# Nanobody substitutions against a Strongyloidea ubiquitin-like protein

The target was a ubiquitin-like domain-containing protein from Strongyloidea, possibly a single domain of it. The site combined a set of strands with a neighbouring helix and loops.

Target sequence: MVHELFFEIVREKQHVFCDAKDTAPVLELKRIVEGVLKIPVTDQVLVRLLDDSTTNFQPLDDKKTLAESGFTVNNAKAQTPAMVALMLRGESTPIIDELSTPPPVPDAMRNEAHSQE

Starting nanobody: QVQLVESGGGSVQAGGSLRLSCAASGSTSSIKIMGWFRQAPGKEREGVAALLVAANKPYYADSVKGRFTVSLDNAKNTVYLQMNSLKPEDTALYYCAAISRFIGLYNDPKDYDYWGQGTQVTVSA

Structure prediction before any mutation:
Amino acid sequence: MVHELFFEIVREKQHVFCDAKDTAPVLELKRIVEGVLKIPVTDQVLVRLLDDSTTNFQPLDDKKTLAESGFTVNNAKAQTPAMVALMLRGESTPIIDELSTPPPVPDAMRNEAHSQE
Amino acid sequence: QVQLVESGGGSVQAGGSLRLSCAASGSTSSIKIMGWFRQAPGKEREGVAALLVAANKPYYADSVKGRFTVSLDNAKNTVYLQMNSLKPEDTALYYCAAISRFIGLYNDPKDYDYWGQGTQVTVSA
């Protein structure tokens, strides 16, 4: 069975959302990024973010499928997309301005609280 | 087909608050991203905030971060933009927009499939 996987690809302040079949190569994500951000595939380096930091990441191999790269329906959901960072050729670590977004504070907890949804 | 209707615009003094609503109807289960855009006279339409609907995950332009909050009421198929600490430079026609494909850049108007007609926000000094 072919599964749809969901990704959030981040660089600096940019967040590219996409989905792809688990049978598609990692290169497919680069082509989507090229279409959205106009960055040539040859300048792109994609890495999987393994936690909330920019220091714990795993390079992705263009020729492997997304499934072979460890993405599954359980870790790449629309509700919680798999986090991938876009680096440019020659960079050594991801550059992400807002890797973690604070959760909304429920109204009952503060006067300036925002709805959590 | 998705239809979007904004409401809640108006006039307020600087420092005041407004809450905009964007009611969605039609094929609302197909909506993946909801966005708020604004356009001041003589300027280009710019992204203000967005919500990745399934994750309930918000994104904000730097100019509004900390002042504006986007939220979702699933029961009403309505997205809100709470605007606090308003400034004269926030004066604009505000648009709600939606993407029904899980693809795109949250602040690029070209990626949005559906648009409301806009609601005016005017902030006086």
């Amino acid at each position: 069975m072919v599964h749809e996987l969901f990704f959030e690809i981040v660089r600096e302040k940019q967040h590219v959302f996409c989905d792809a079949k688990d049978t598609a190569p990692v290169l497919e994500l680069k082509r989507i990024v090229e279409g959205v951000l106009k960055i040539p595939v040859t300048d792109q380096v994609l890495v999987r973010l393994l936690d909330d930091s920019t220091t714990n990441f795993q390079p992705l191999d263009d020729k492997k499928t997304l499934a072979e790269s460890g993405f599954t329906v359980n870790n790449a959901k629309a509700q919680t997309p798999a986090m991938v960072a876009l680096m440019l050729r020659g960079e050594s670590t991801p550059i992400i301005d807002e890797l973690s977004t604070p959760p909304p504070v429920p109204d009952a907890m503060r006067n300036e609280a925002h709805s959590q949804e | 087909q998705v239809q979007l209707v904004e409401s809640g615009g108006g006039s307020v003094q600087a420092g005041g608050s407004l809450r905009l609503s964007c009611a969605a109807s039609g094929s609302t289960s197909s909506i993946k991203i909801m966005g708020w855009f604004r356009q001041a006279p003589g300027k280009e339409r710019e992204g203000v905030a967005a919500l990745l609907v399934a994750a309930n995950k918000p994104y904000y332009a730097d100019s509004v971060k900390g002042r504006f909050t986007v939220s979702l009421d699933n029961a009403k198929n309505t997205v809100y933009l709470q605007m606090n600490s308003l400034k004269p430079e926030d004066t604009a026609l505000y648009y709600c927009a939606a993407i029904s494909r899980f693809i795109g850049l949250y602040n690029d108007p070209k990626d949005y499939d559906y648009w409301g007609q806009g609601t005016q926000v005017t902030v006086s000094a």

Numbering ran sequentially along each chain rather than by an antibody scheme. All structures and binding effects were computed, not measured. Each candidate was made from the reference, the best design up to that point, and compared with it.

## 1. D to Y at position 111

Binder D111, in CDR3, had no steady contact with the target. Predicted binding improved with tyrosine, and this candidate became the reference. Y111 only grazed target V36, and the pose shifted, separating binder L52 from target F17 and binder I103 from target I32. These contacts did not clearly explain the gain.

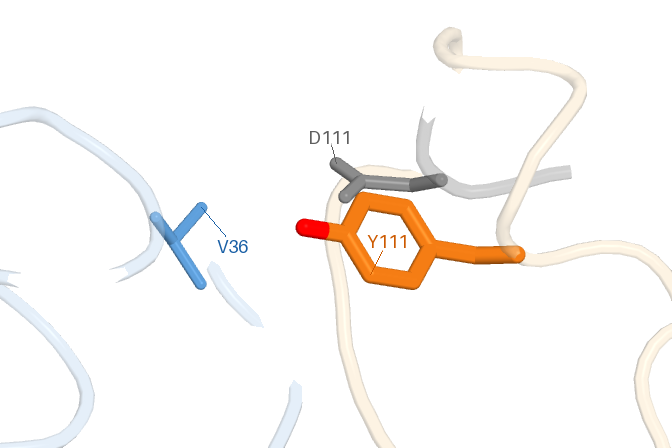
D to Y at position 111, with the old side chain gray, the new one orange and target V36 blue. The close-ups each come from a single predicted structure, whose polar contacts are dashed; the text counts only contacts that most of the models share.

## 2. F to Y at position 102

Binder F102, in CDR3, lay against target F6, F17, C18, D19, A78 and P81, with a backbone hydrogen bond to D19. The substitution was predicted to be harmful and was dropped. In a shifted pose, Y102 kept only F6, F17 and C18. The added hydroxyl may have suited this largely nonpolar patch poorly.

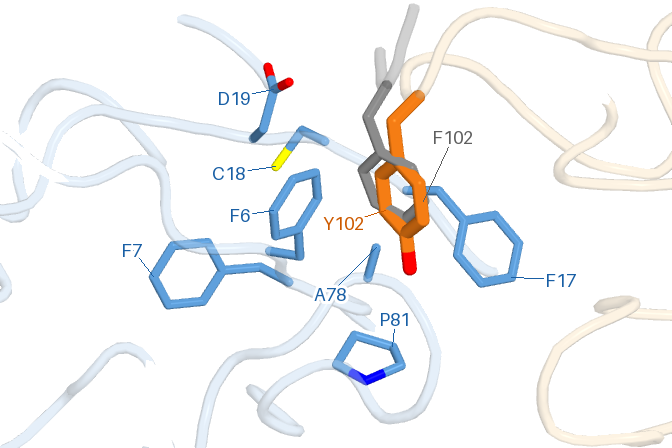
F to Y at position 102, among target F6, F17, C18, D19, A78 and P81.

## 3. N to G at position 56, Y to F at position 111

Binder N56, in CDR2, made no lasting target contact, while Y111 brushed target V36. Predicted binding was essentially unchanged, so the reference stood. G56 stayed off the target, F111 settled against V36, and binder I103 regained target I32. The hydroxyl at 111 appeared dispensable.

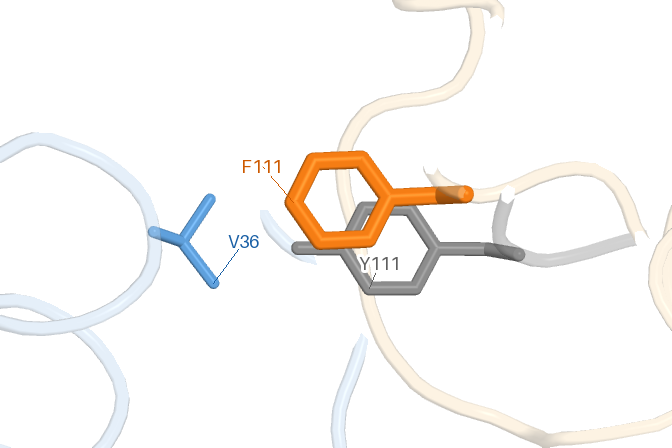
Y to F at position 111, beside target V36.

## 4. F to M at position 102, G to E at position 104

Binder F102 covered the patch around target F6, and G104, also in CDR3, shared a backbone hydrogen bond with target F17. Predicted binding was greatly reduced, and neither substitution was kept. No reliable pose emerged. Losing the ring or crowding the backbone pairing could each have been responsible.

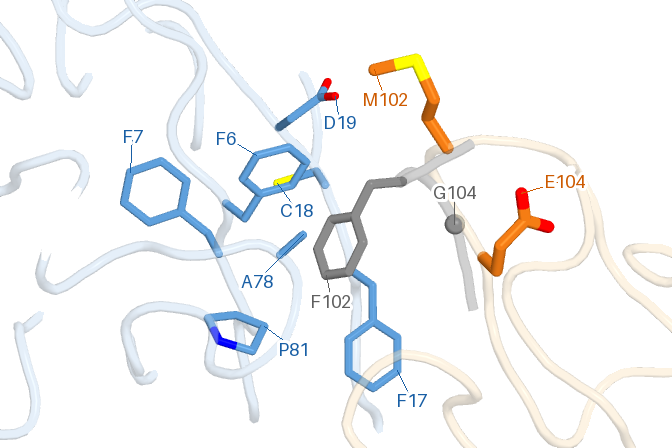
F to M at position 102 and G to E at position 104, near target F6, F17, C18 and D19.

## 5. L to Q at position 105

Binder L105, in CDR3, rested on target V16, V36 and L37. Glutamine was predicted to be helpful and entered the reference. The pose moved, but Q105 touched the same nonpolar residues, leaving the improvement unexplained.

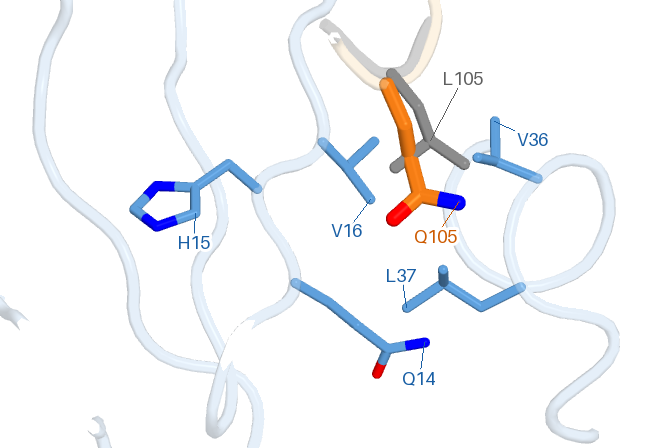
L to Q at position 105, with target Q14, H15, V16, V36 and L37.

## 6. F to Y at position 102

With Q105 present, binder F102 touched target F6, F17, C18 and P81 and bonded to the backbone of D19. Tyrosine reduced predicted binding and was set aside. Y102 kept the backbone bond but lost P81, while binder Q105 left target V36 and L37. As in candidate 2, the cost of burying a hydroxyl was a plausible cause.

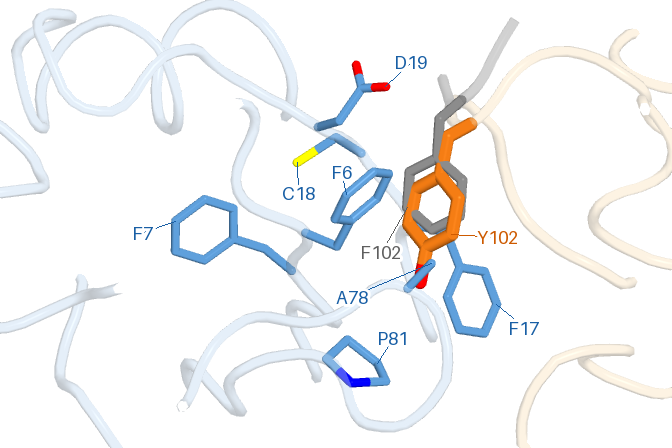
F to Y at position 102, beside target F6, F17, C18, D19 and P81.

## 7. F to W at position 102, I to F at position 103

Binder F102 sat against target F6, F17, C18 and P81, and its CDR3 neighbour I103 lightly touched F17 and C18. Predicted binding improved greatly, and both substitutions joined the reference. W102 kept those contacts and the backbone bond to target D19, and also pressed against D19 and A78. F103 reached I32 and V36 on the target helix. The larger rings probably covered nonpolar surface more fully, though this candidate could not separate their effects.

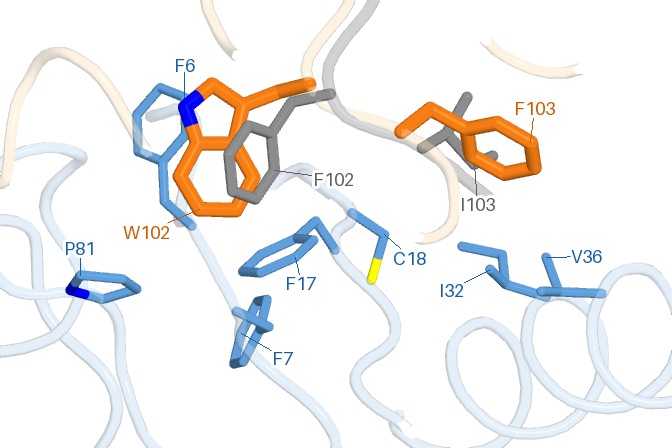
F to W at position 102 and I to F at position 103, with target F6, F17, C18, I32, V36 and P81.

## 8. G to K at position 104

Binder G104 paired with target F17 through a backbone hydrogen bond. Lysine was predicted to be very harmful, so glycine stayed. The candidate could not be placed with confidence. A close approach between backbones may have left little room for a side chain.

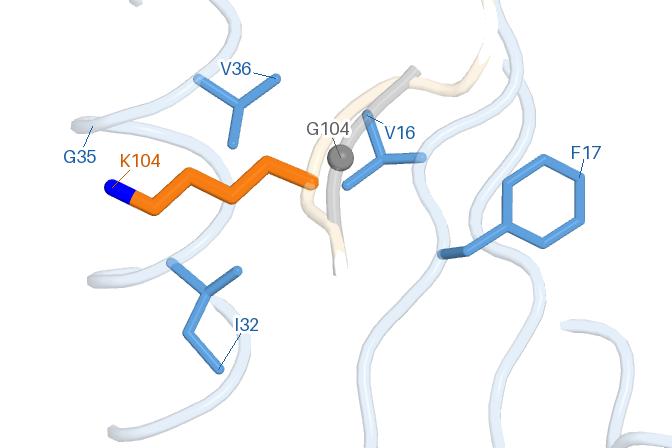
G to K at position 104, laid onto the reference pose near target V16, F17, I32, G35 and V36.

## 9. I to P at position 33, Y to H at position 111

Binder I33, in CDR1, touched target F17, and Y111 by now rested on target V36. The pair sharply reduced predicted binding and was discarded. The pose was too uncertain to assign contacts. Proline might have distorted the binder backbone, but histidine's share was unknown.

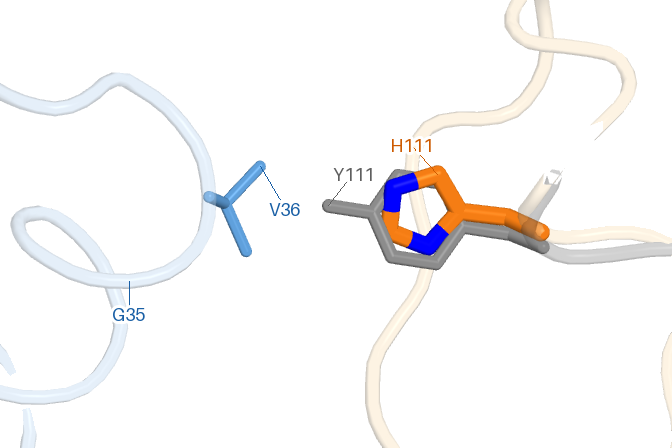
Y to H at position 111, laid onto the reference pose beside target G35 and V36.

## 10. I to Y at position 33

Binder I33 leaned on target F17. Predicted binding was much reduced with tyrosine, and the reference was retained. Y33 still met F17, as binder I99 now did, but binder L52 and Y59 lost it, and Q105 lost target V36. The bulky ring seemed to have disturbed the fit of its neighbours.

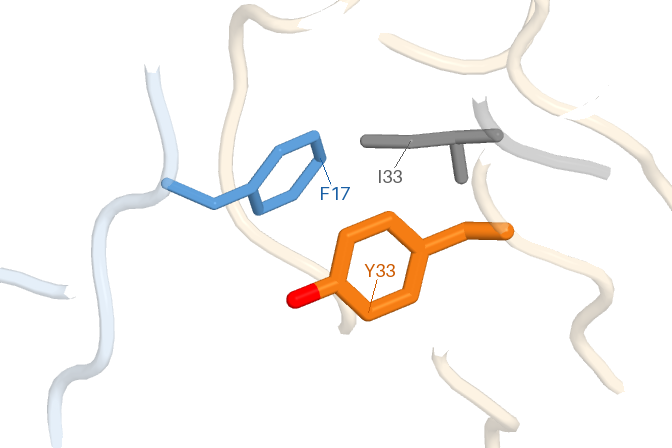
I to Y at position 33, next to target F17.

## 11. G to R at position 104, Y to E at position 106

In CDR3, binder G104 bonded to the backbone of target F17, and Y106 lay against target H15. Together the substitutions were predicted to be strongly harmful and were rejected. R104 kept the backbone bond, touched target C18, I32 and V36, and formed a salt bridge with D19, while E106 hydrogen-bonded to H15. However, binder I33 and L52 lost F17, and A54 lost target A78. The new polar contacts apparently did not compensate for the displaced nonpolar ones.

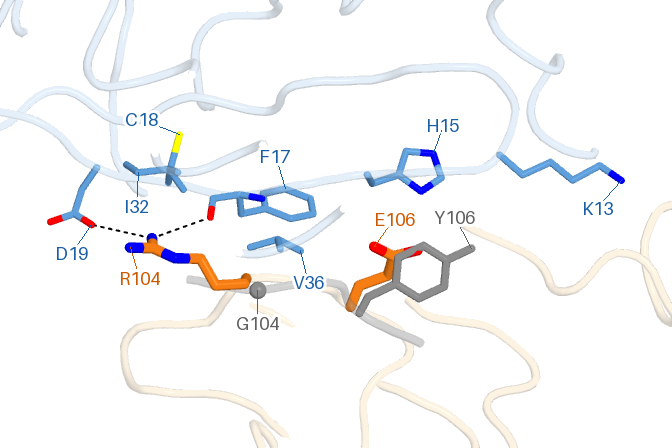
G to R at position 104 and Y to E at position 106, with target H15, F17, C18, D19, I32 and V36.

## 12. L to K at position 52, F to L at position 103

Binder L52, in CDR2, contacted target F17, and F103 covered target I32 and V36. A large reduction in predicted binding followed, and the reference stood. No dependable pose was found. A charge beside F17, less coverage of the helix, or both could have been the cause.

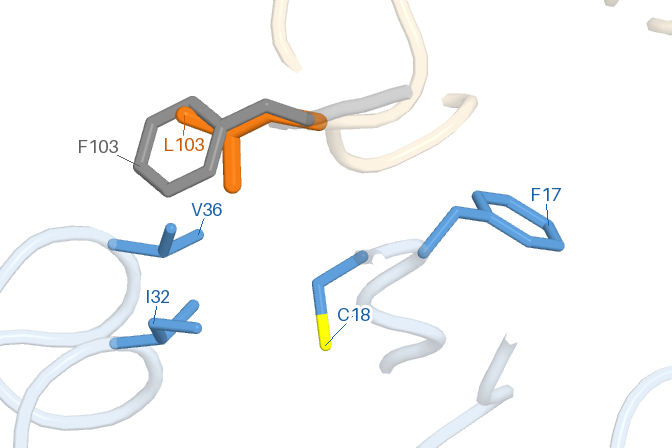
F to L at position 103, with target F17, C18, I32 and V36.

## 13. Y to I at position 59

Binder Y59, in CDR2, touched target E8, H15 and F17 and hydrogen-bonded to E8. Isoleucine was predicted to be harmful and was not kept. I59 retained H15 and F17 but lost E8, and binder D62 came near the similarly charged target D97. The missing hydrogen bond probably contributed.

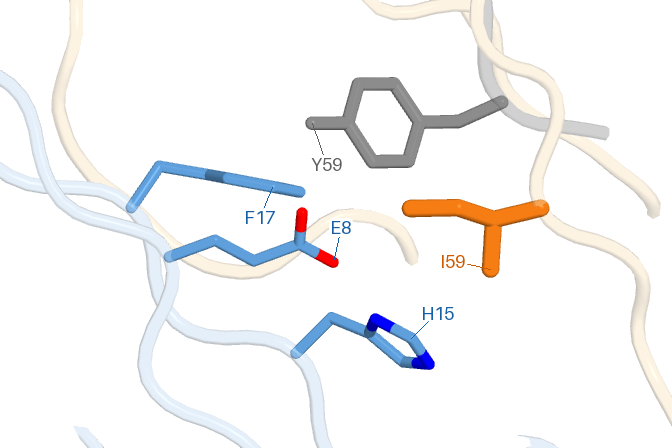
Y to I at position 59, with target E8, H15 and F17.

## 14. W to F at position 102, Q to L at position 105

Binder W102 filled the patch around target F6, and Q105 touched target V16 and V36. Restoring both starting residues was predicted to be harmless but brought no gain, so the reference remained. F102 kept the patch except D19, L105 added target L37, and binder F103 added target C18. This candidate differed from candidate 1 only by F103 yet matched the reference, which suggested that F103 supplied much of the intervening gain.

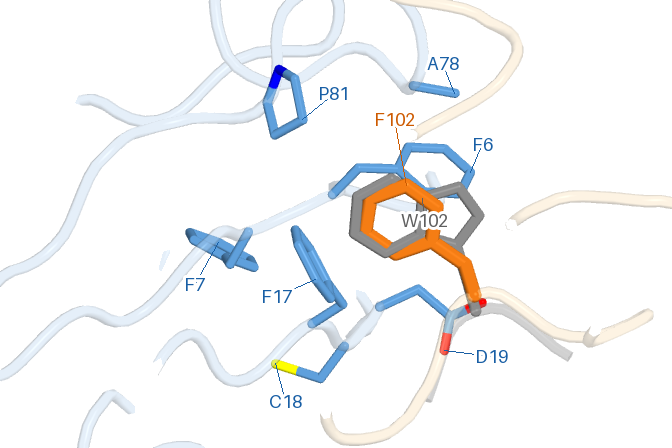
W to F at position 102, among target F6, F17, C18, D19, A78 and P81.

## 15. G to F at position 104

Binder G104 met target F17 backbone to backbone. Predicted binding was severely reduced with phenylalanine, and glycine was retained. No trustworthy pose resulted. Since a neutral ring fared like lysine, the likelier problem was space or backbone shape rather than charge.

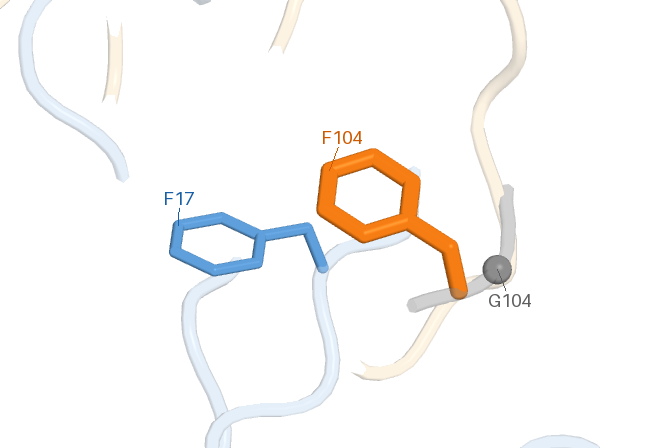
G to F at position 104, laid onto the reference pose beside target F17.

## 16. L to F at position 52, Y to D at position 106

Binder L52 touched target F17, and Y106 touched target H15. The pair was predicted to be harmful and was dropped. F52 reached target E8 and F17, and D106 hydrogen-bonded to H15. Meanwhile binder A54, A55 and Y59 lost target A78, Q79 and F17, respectively. This loosening of CDR2 may have explained the result, though neither substitution was tested alone.

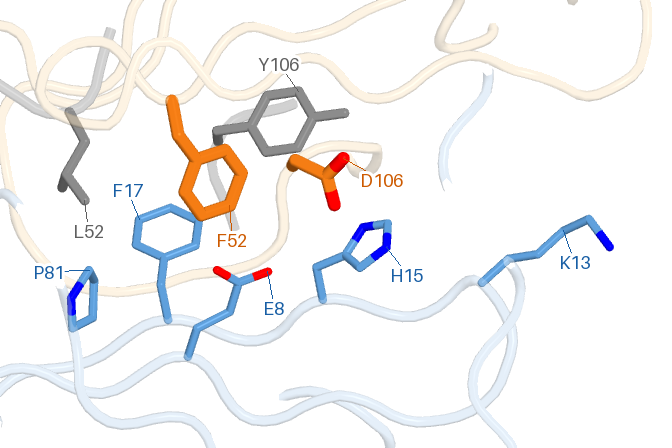
Y to D at position 106 and L to F at position 52, with target E8, K13, H15, F17 and P81.

## The final design

Candidate 7 was the best overall, with predicted binding greatly improved over the start. It carried W102, F103, Q105 and Y111.

Final sequence: QVQLVESGGGSVQAGGSLRLSCAASGSTSSIKIMGWFRQAPGKEREGVAALLVAANKPYYADSVKGRFTVSLDNAKNTVYLQMNSLKPEDTALYYCAAISRWFGQYNDPKYYDYWGQGTQVTVSA

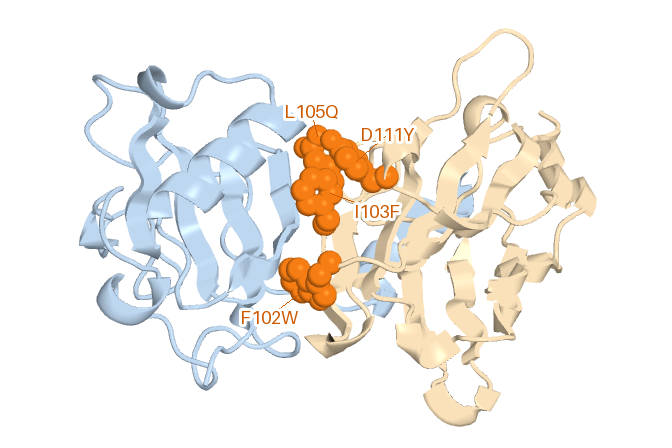
The final complex, with the target pale blue, the binder pale orange and side chains that differ from the start as orange spheres.

## What the predictions favored

The predictions favored a CDR3 that paired its backbone with the target strand at F17 and D19 and covered the nonpolar surface alongside. This called for tryptophan or phenylalanine at binder position 102, phenylalanine at 103 against target I32 and V36, and glycine at 104. Tyrosine or phenylalanine suited position 111. Glutamine at 105 helped when introduced, although leucine served in a later combination.

Around target F17, the favored binder residues were I33 and L52, both aliphatic, and Y59, which also hydrogen-bonded to target E8. Binder Y106 lay against target H15. Salt bridges from binder K57, D62 and K65 to target E8, K13 and E98 were present but untested.

The predictions argued against a side chain larger than glycine's at 104, tyrosine at 102 or 33, and isoleucine at 59. Acidic residues at 106 and replacements at 52 also fared poorly, though only in pairs. New polar contacts were not favored when they came at the expense of the fit around target F17.